The target is a bacterial protein of the gamma carbonic anhydrase family. The site combines a largely nonpolar stretch of strands and loops with a more polar helix, and the binder is a 76-residue minibinder.

Target sequence: MNFVAETARVLGDVRLAEGVSVWYGAVLRGDMAPISVGAKTNLQDLCVVHCDWGRDLAIGANVTIGHNAIVHCRRIGDACLIGMGSILLGGAEIGEGCLIGAGAVVREGAKIPPRSIVVGVPGKVIGETTDAQLADFVERAERYWEVAQRHLRGELMPPAV

Starting binder: SALAKARELAERVKRDFKIPKVKGLMYARIGGRDYYVVQTEEYLFQYNEKGNLMMVFLNDPASRAMFKRRGFERIQ

Predicted complex (target, then binder):
């Protein structure tokens, strides 16, 4: 089961695993090559996911794609946090467990090693993620699926706490 | 204390990212949880109350304004 917001557009060959959520205004356009999205990945409001002719795009499990991010790369490994407003250019490959900083631009064809922290324009590796951060990333993705299920039930108000 | 935790995180930032100087420390309590920002010359490092790095921003006027609007206040 997945959540696809009413204002989201999921077009062409897009393969969503269990517990994927596609949020309001997001566009996933698999019209030039297949796009696959692993379990519990959330694609937040207004993000864009597209790829070039014949260049399949694989997004791993437990990935968070932040608000207004542009994902136009070849691969994102599991348990990444892709910061809001960031841009992943064509051919880029992001290893597992990476943190892409808010507003960062990952250059065309860049090979970002697993566990990298990337910030800036152009994106620069400035450090490595910890096991505790990865656990947080996975937990965040799971909580996002819980929030998506509330939206499926029409529960759109903040919970009391 | 919030200041004590923020200072600990500042030392981690200097060590983990090889940054010689911290420019400031910011704090907010949002939704019953504590959040910290370690400000350096180039970056703003946002931490949750578990002490895990949540996100990194360029240290520019728009990012600083955003944290102010979210209720972050300087504590050093």

All structures and effects on binding described here are computed predictions, not measurements.

At the start, the binder's fourth strand runs along the target loop around A102. Binder residues F17, Y43 and F45 gather around target I126, and the binder loop containing N52 meets the target helix near D136. Each mutant is built from and compared with the parent, the best design so far. All changes are in the binder, and residues numbered above 76 belong to the target.

## Mutant 1: N52I/F57Y

N52 touches target A132 and hydrogen-bonds to D136, while F57, on the fourth strand, rests on A102. Together, the changes increase the predicted affinity for the target.

I52 lies against A132, Q133 and D136, and Y57 stays on A102. Binder N48 loses its hydrogen bond to D136, and K50 its salt bridges to D136 and E139. Better packing may outweigh these polar links, though neither change can be credited alone. This mutant becomes the parent.

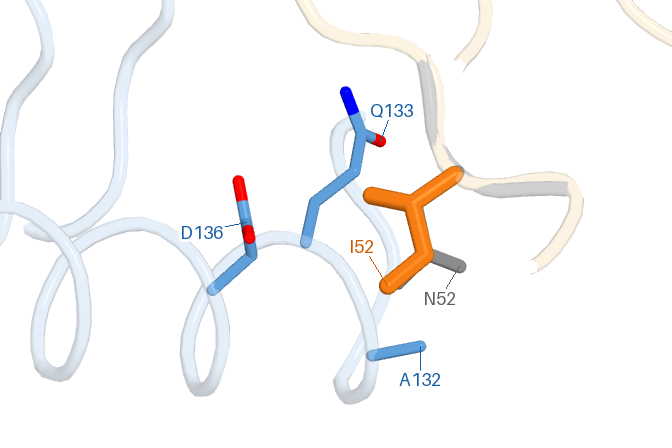
N52I beside target A132, Q133 and D136, with the old side chain gray, the new one orange and target residues blue. Only one of the repeated predictions is pictured each time, with dashes for its possible hydrogen bonds; some don't hold up in repeat predictions, and the text doesn't count them.

## Mutant 2: I52H

I52 sits against A132, Q133 and D136 of the target helix. With histidine here, the design is predicted to be a worse binder.

H52 forms a hydrogen bond to D136 but loses Q133. This suggests that nonpolar packing is worth more here than a hydrogen bond for which water competes. Isoleucine stays.

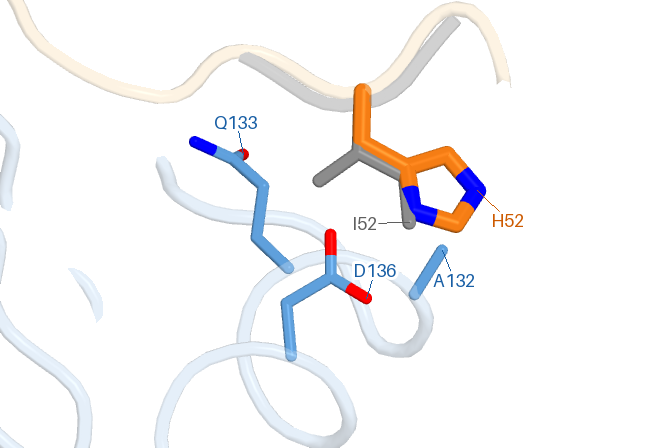
I52H with target A132, Q133 and D136.

## Mutant 3: M55E/L58V

On the fourth strand, M55 nestles among target L81, G83, L99, G101 and A102, and L58 touches G120. After M55E/L58V, the computed affinity is lower.

E55 hydrogen-bonds to the A102 backbone but gives up methionine's packing, and V58 only grazes V119 and G120. Placing a charge on a nonpolar patch is the likely cost, although valine may contribute. Neither is kept.

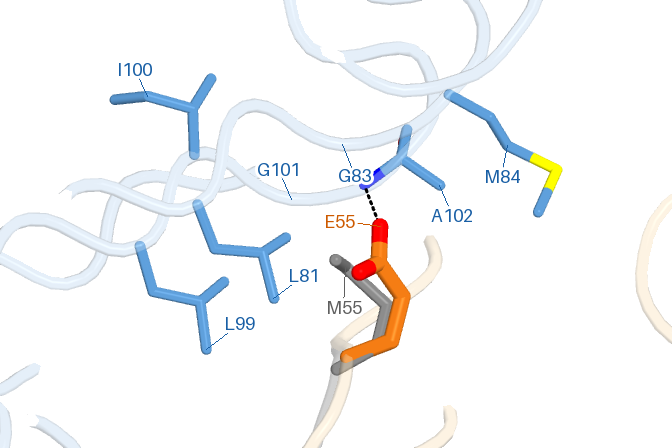
M55E among target L81, G83, L99, G101 and A102.

## Mutant 4: L53F

L53, in the loop before the fourth strand, hydrogen-bonds through its backbone to target Q133. The L53F variant is modelled as a far worse binder than the parent.

It cannot be placed reliably on the target. Phenylalanine has the same backbone groups, so the trouble presumably lies in fitting its rigid ring where leucine sits.

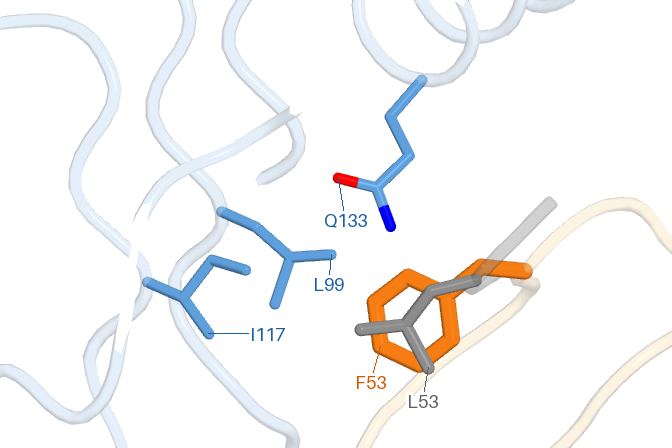
L53F near target L99, I117 and Q133.

## Mutant 5: I52K/L53K

These loop neighbors both meet the target helix, I52 at A132, Q133 and D136, and L53 at Q133. The two lysines sharply reduce predicted binding.

No dependable bound structure emerges. Lysine could in principle pair with target D136 or E139, but any such attraction apparently fails to make up for losing two nonpolar side chains.

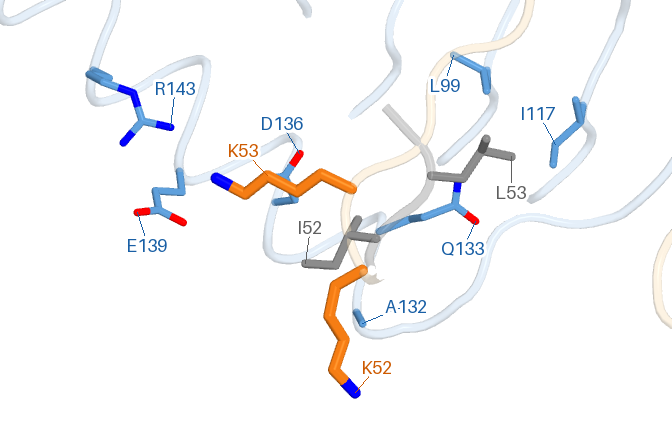
I52K/L53K laid onto the parent's pose, near target L99, Q133, D136 and E139.

## Mutant 6: I52Y/L58K

I52 contacts the target helix around A132, and L58 meets the target loop at G120. This pair of changes greatly decreases the expected affinity.

The binder's position becomes uncertain, so contacts cannot explain the loss. Tyrosine may crowd the helix, or lysine may be poorly suited to the uncharged surface around G120.

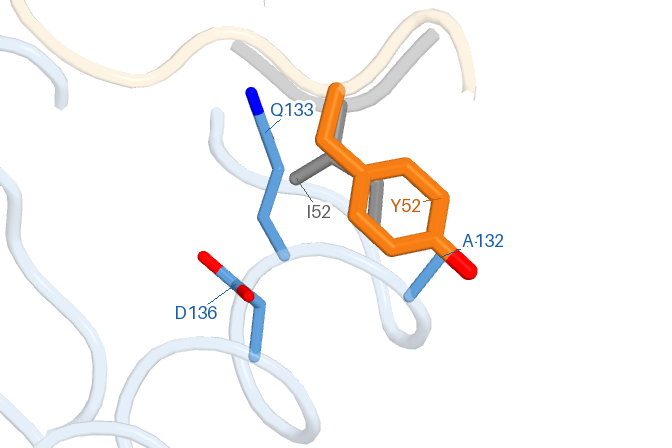
I52Y beside target A132, Q133 and D136.

## Mutant 7: L53Q

The parent's L53 reaches target Q133 through a backbone hydrogen bond. Glutamine here is predicted to make a much worse binder.

There is no trustworthy pose to inspect. Glutamine is near leucine in size but polar, which suggests that leucine's nonpolar character matters, perhaps in holding the loop in shape.

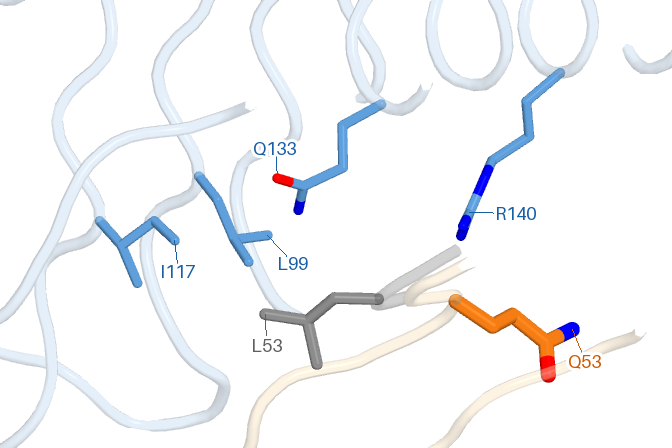
L53Q superimposed on the parent's pose, with target L99, I117, Q133 and R140.

## Mutant 8: F17V/L53E

F17, in the binder's first helix, covers target I117, I126 and G127, while L53 bonds to Q133. After F17V/L53E, the modelled affinity is far lower.

The complex is too uncertain to yield contacts. Glutamate may disturb position 53 as glutamine seems to, and valine lacks the ring's reach, but their effects cannot be separated.

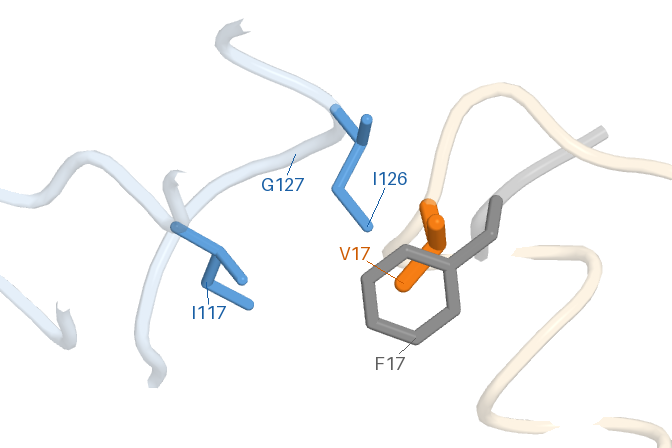
F17V with target I117, I126 and G127.

## Mutant 9: M55E/V56I

M55 occupies the patch around target L81 and L99. V56 touches V119 and pairs backbone to backbone with A102. This variant is computed to bind less well than the parent.

I56 preserves valine's contacts, though binder Y43 loses I126. E55 reaches only A102, again bonding to its backbone. Both M55E mutants shed the same packing, making glutamate the likelier cause.

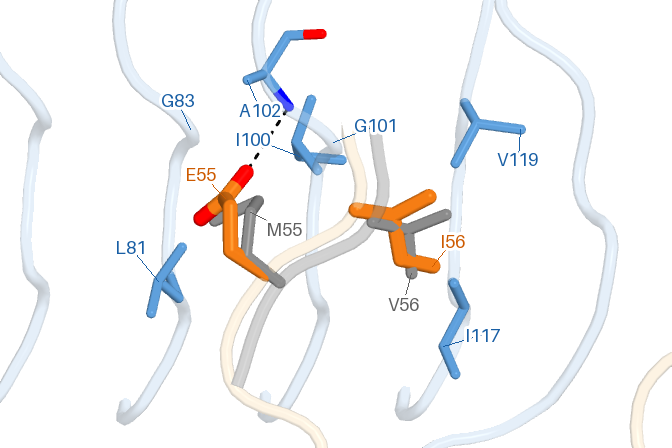
M55E/V56I near target L81, G83, A102 and V119.

## Mutant 10: F45L

F45, on the binder's third strand, leans on target I126. F45L leaves predicted binding about the same.

L45 makes no lasting contact with the target, while binder L58 picks up V119. The ring's contact with I126 therefore seems dispensable. With nothing gained, the parent keeps F45.

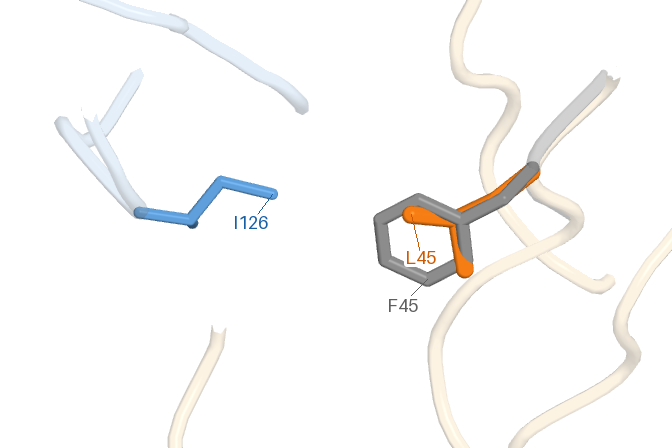
F45L beside target I126.

## Mutant 11: Y43T/V56Y

Y43, on the third strand, touches target V119 and I126. V56 also touches V119 and pairs with the A102 backbone. The changes greatly decrease the computed affinity.

No reliable arrangement of the complex is found. Threonine may leave V119 uncovered, or a bulky tyrosine at 56 may push the paired backbones apart.

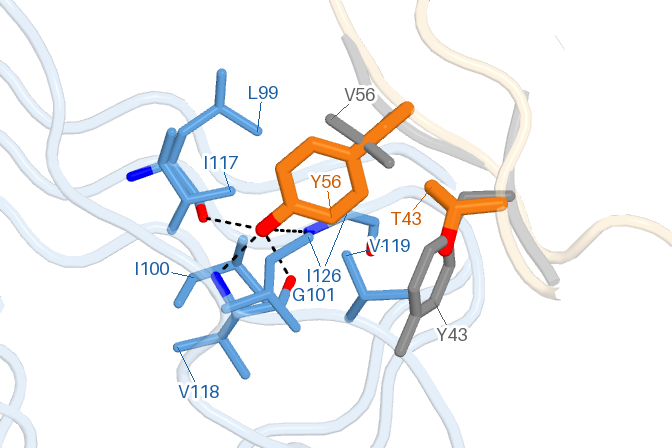
Y43T/V56Y near target L99, I117, V119 and I126.

## Mutant 12: F17Y/Y57H

F17 lies across target I117, I126 and G127, and Y57 rests on A102. The prediction for this pair is a worse binder.

Y17 keeps I117 and G127 but loses I126, while H57 still meets A102. Both new rings are more polar than those they replace, which may suit these nonpolar surfaces less well.

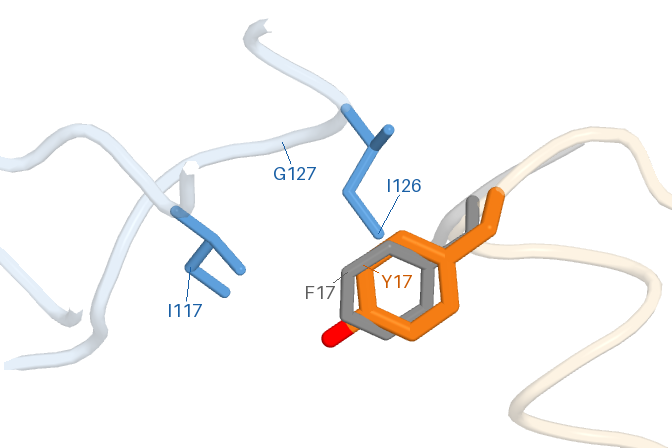
F17Y with target I117, I126 and G127.

## Mutant 13: L53I/Y57D

L53 supplies the backbone bond to target Q133, and Y57 contacts A102. After L53I/Y57D, the expected affinity is much lower.

The binder has no well-defined placement. Isoleucine branches closer to the backbone than leucine and may strain the loop, while aspartate trades a broad ring for a short, charged group. Either could be responsible.

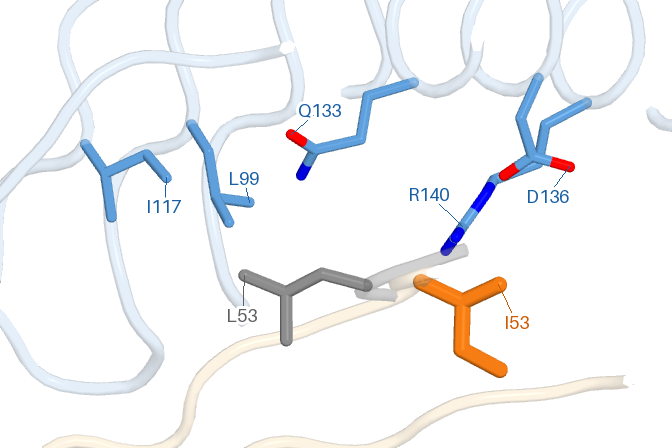
L53I laid onto the parent's pose, near target L99, I117, Q133 and D136.

## Mutant 14: E42D/F45M

E42, in a binder loop, only brushes target K124, and F45 contacts I126. The variant is predicted to bind about as well as the parent.

D42 has no persistent target contact, and M45 just reaches I126. As with F45L, a nonaromatic, nonpolar residue appears adequate at 45. Neither change is carried forward.

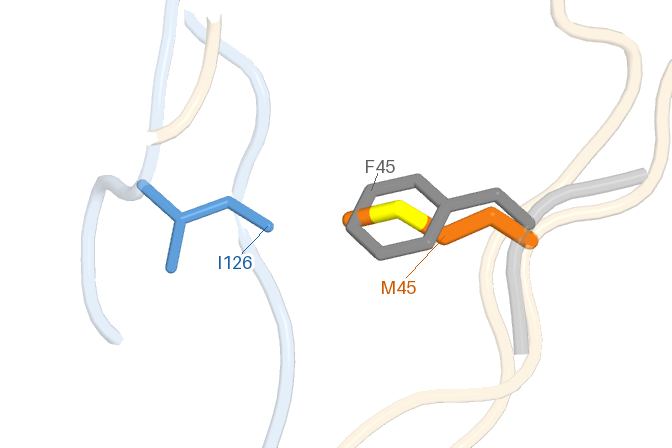
F45M beside target I126.

## Mutant 15: F45R/N48M

F45 rests on target I126, whereas the loop residue N48 has no stable target partner in the parent. F45R/N48M strongly reduces modelled binding.

The pose is too doubtful to interpret. Since leucine and methionine are tolerated at 45, arginine's charge is a more plausible problem than loss of the ring, though N48M may also contribute.

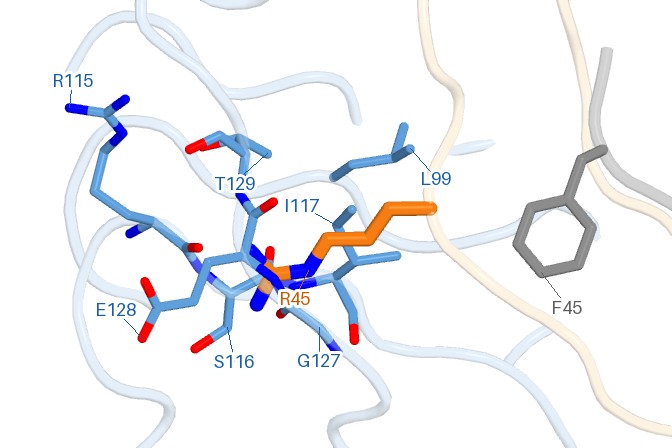
F45R superimposed on the parent's pose, near target L99, R115, I117 and G127.

## Mutant 16: V56P/Y57L

V56 pairs with the backbone of target A102 and touches V119, and Y57 lies against A102. These changes decrease the predicted affinity.

P56 contacts L99 and V119, but the backbone hydrogen bond is gone. L57 only skims A102 and V119, binder M55 loses G83, and L58 gains V119. Proline has no backbone NH to donate, which probably explains the lost bond and at least part of the decline.

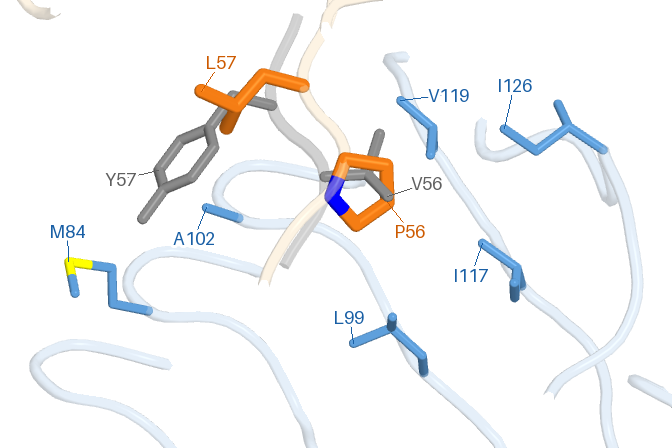
V56P/Y57L with target M84, L99, A102 and V119.

## Mutant 17: F45Y/Y57F

F45 touches target I126 and Y57 touches A102, and the changes effectively move a hydroxyl from one ring to the other. The result is expected to be a worse binder.

Y45 makes only glancing contact with I126, while F57 remains on A102. A polar group may be unwelcome at 45 or useful at 57, and the contacts do not settle which.

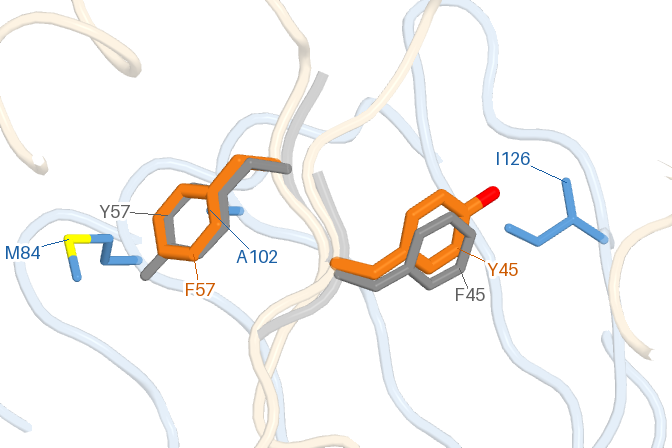
F45Y/Y57F with target M84, A102 and I126.

## Mutant 18: L58P/R70M

L58 contacts target G120, while R70, in the binder's second helix, makes no consistent target contact. After L58P/R70M, the computed affinity is higher.

P58 lightly touches A102, and M70 still has no target partner. Binder M54 now lies against target R140, and Y43 loses I126. The binder may settle a little differently, but the changed residues' own contacts do not explain the gain. Both changes enter the parent.

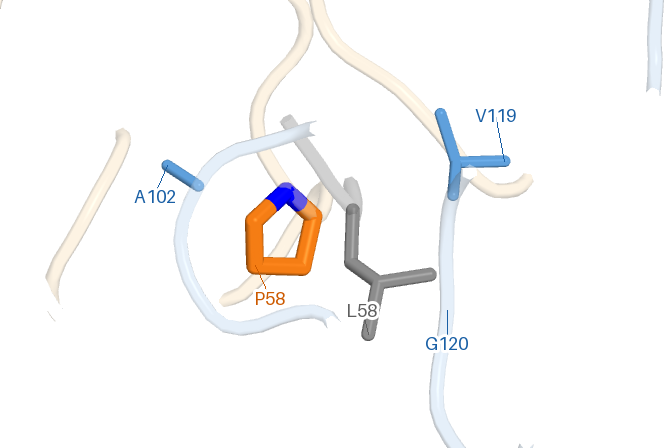
L58P near target A102, V119 and G120.

## Mutant 19: Y43F

In the new parent, Y43 rests on target V119. Removing its hydroxyl through Y43F boosts predicted binding.

F43 keeps V119 and adds G120. A wholly nonpolar ring can probably sit against this surface without the cost of stripping water from a hydroxyl. The change is kept.

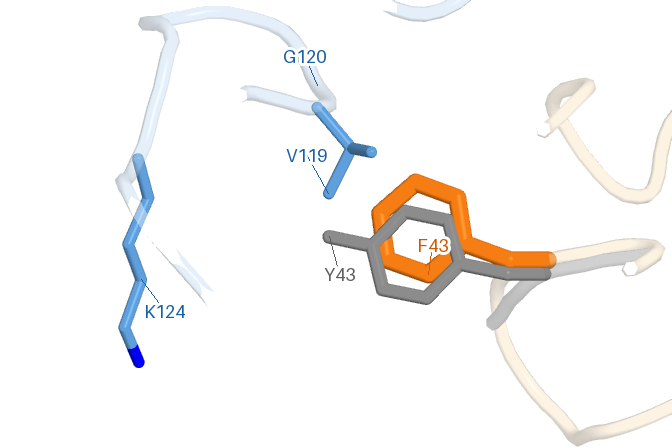
Y43F beside target V119, G120 and K124.

## The resulting design

The best design is mutant 19, which carries Y43F/N52I/F57Y/L58P/R70M. It is predicted to bind far better than the starting binder, and its interface is modelled with confidence.

Final binder: SALAKARELAERVKRDFKIPKVKGLMYARIGGRDYYVVQTEEFLFQYNEKGILMMVYPNDPASRAMFKRMGFERIQ

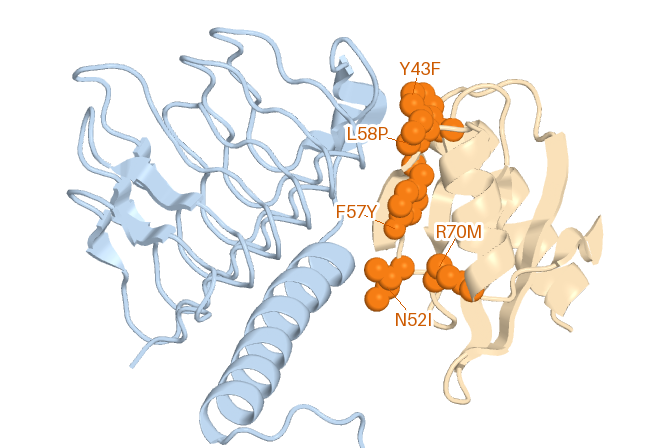
The whole final complex, with the target pale blue, the binder pale orange and side chains that differ from the start as orange spheres.

## What the target wants

The predictions favor a mostly nonpolar interface aligned by backbone hydrogen bonds, from binder L53 to target Q133, M54 to R140 and V56 to A102. At its center, methionine at 55 covers the patch around target L81 and L99. Position 56 appears to need a compact side chain and a free backbone NH, and tyrosine at 57 meets target M84 and A102.

Along the target helix, the predictions prefer isoleucine at 52 and leucine at 53. Every mutant that replaces L53 fares far worse, including the single changes to phenylalanine and glutamine. Over the target strands, they favor phenylalanine at 17, against I117 and I126, and at 43, against V119 and the adjoining G120. Position 45 accepts phenylalanine, leucine or methionine, while P58 and M70 are supported only as a pair.

The predictions argue against charge at 45, 53, 55 or 57, proline or a large ring at 56, and small residues at 17 or 43. Most of these warnings come from paired changes, so they are less certain than the preferences at 43, 52 and 53 that single changes reveal.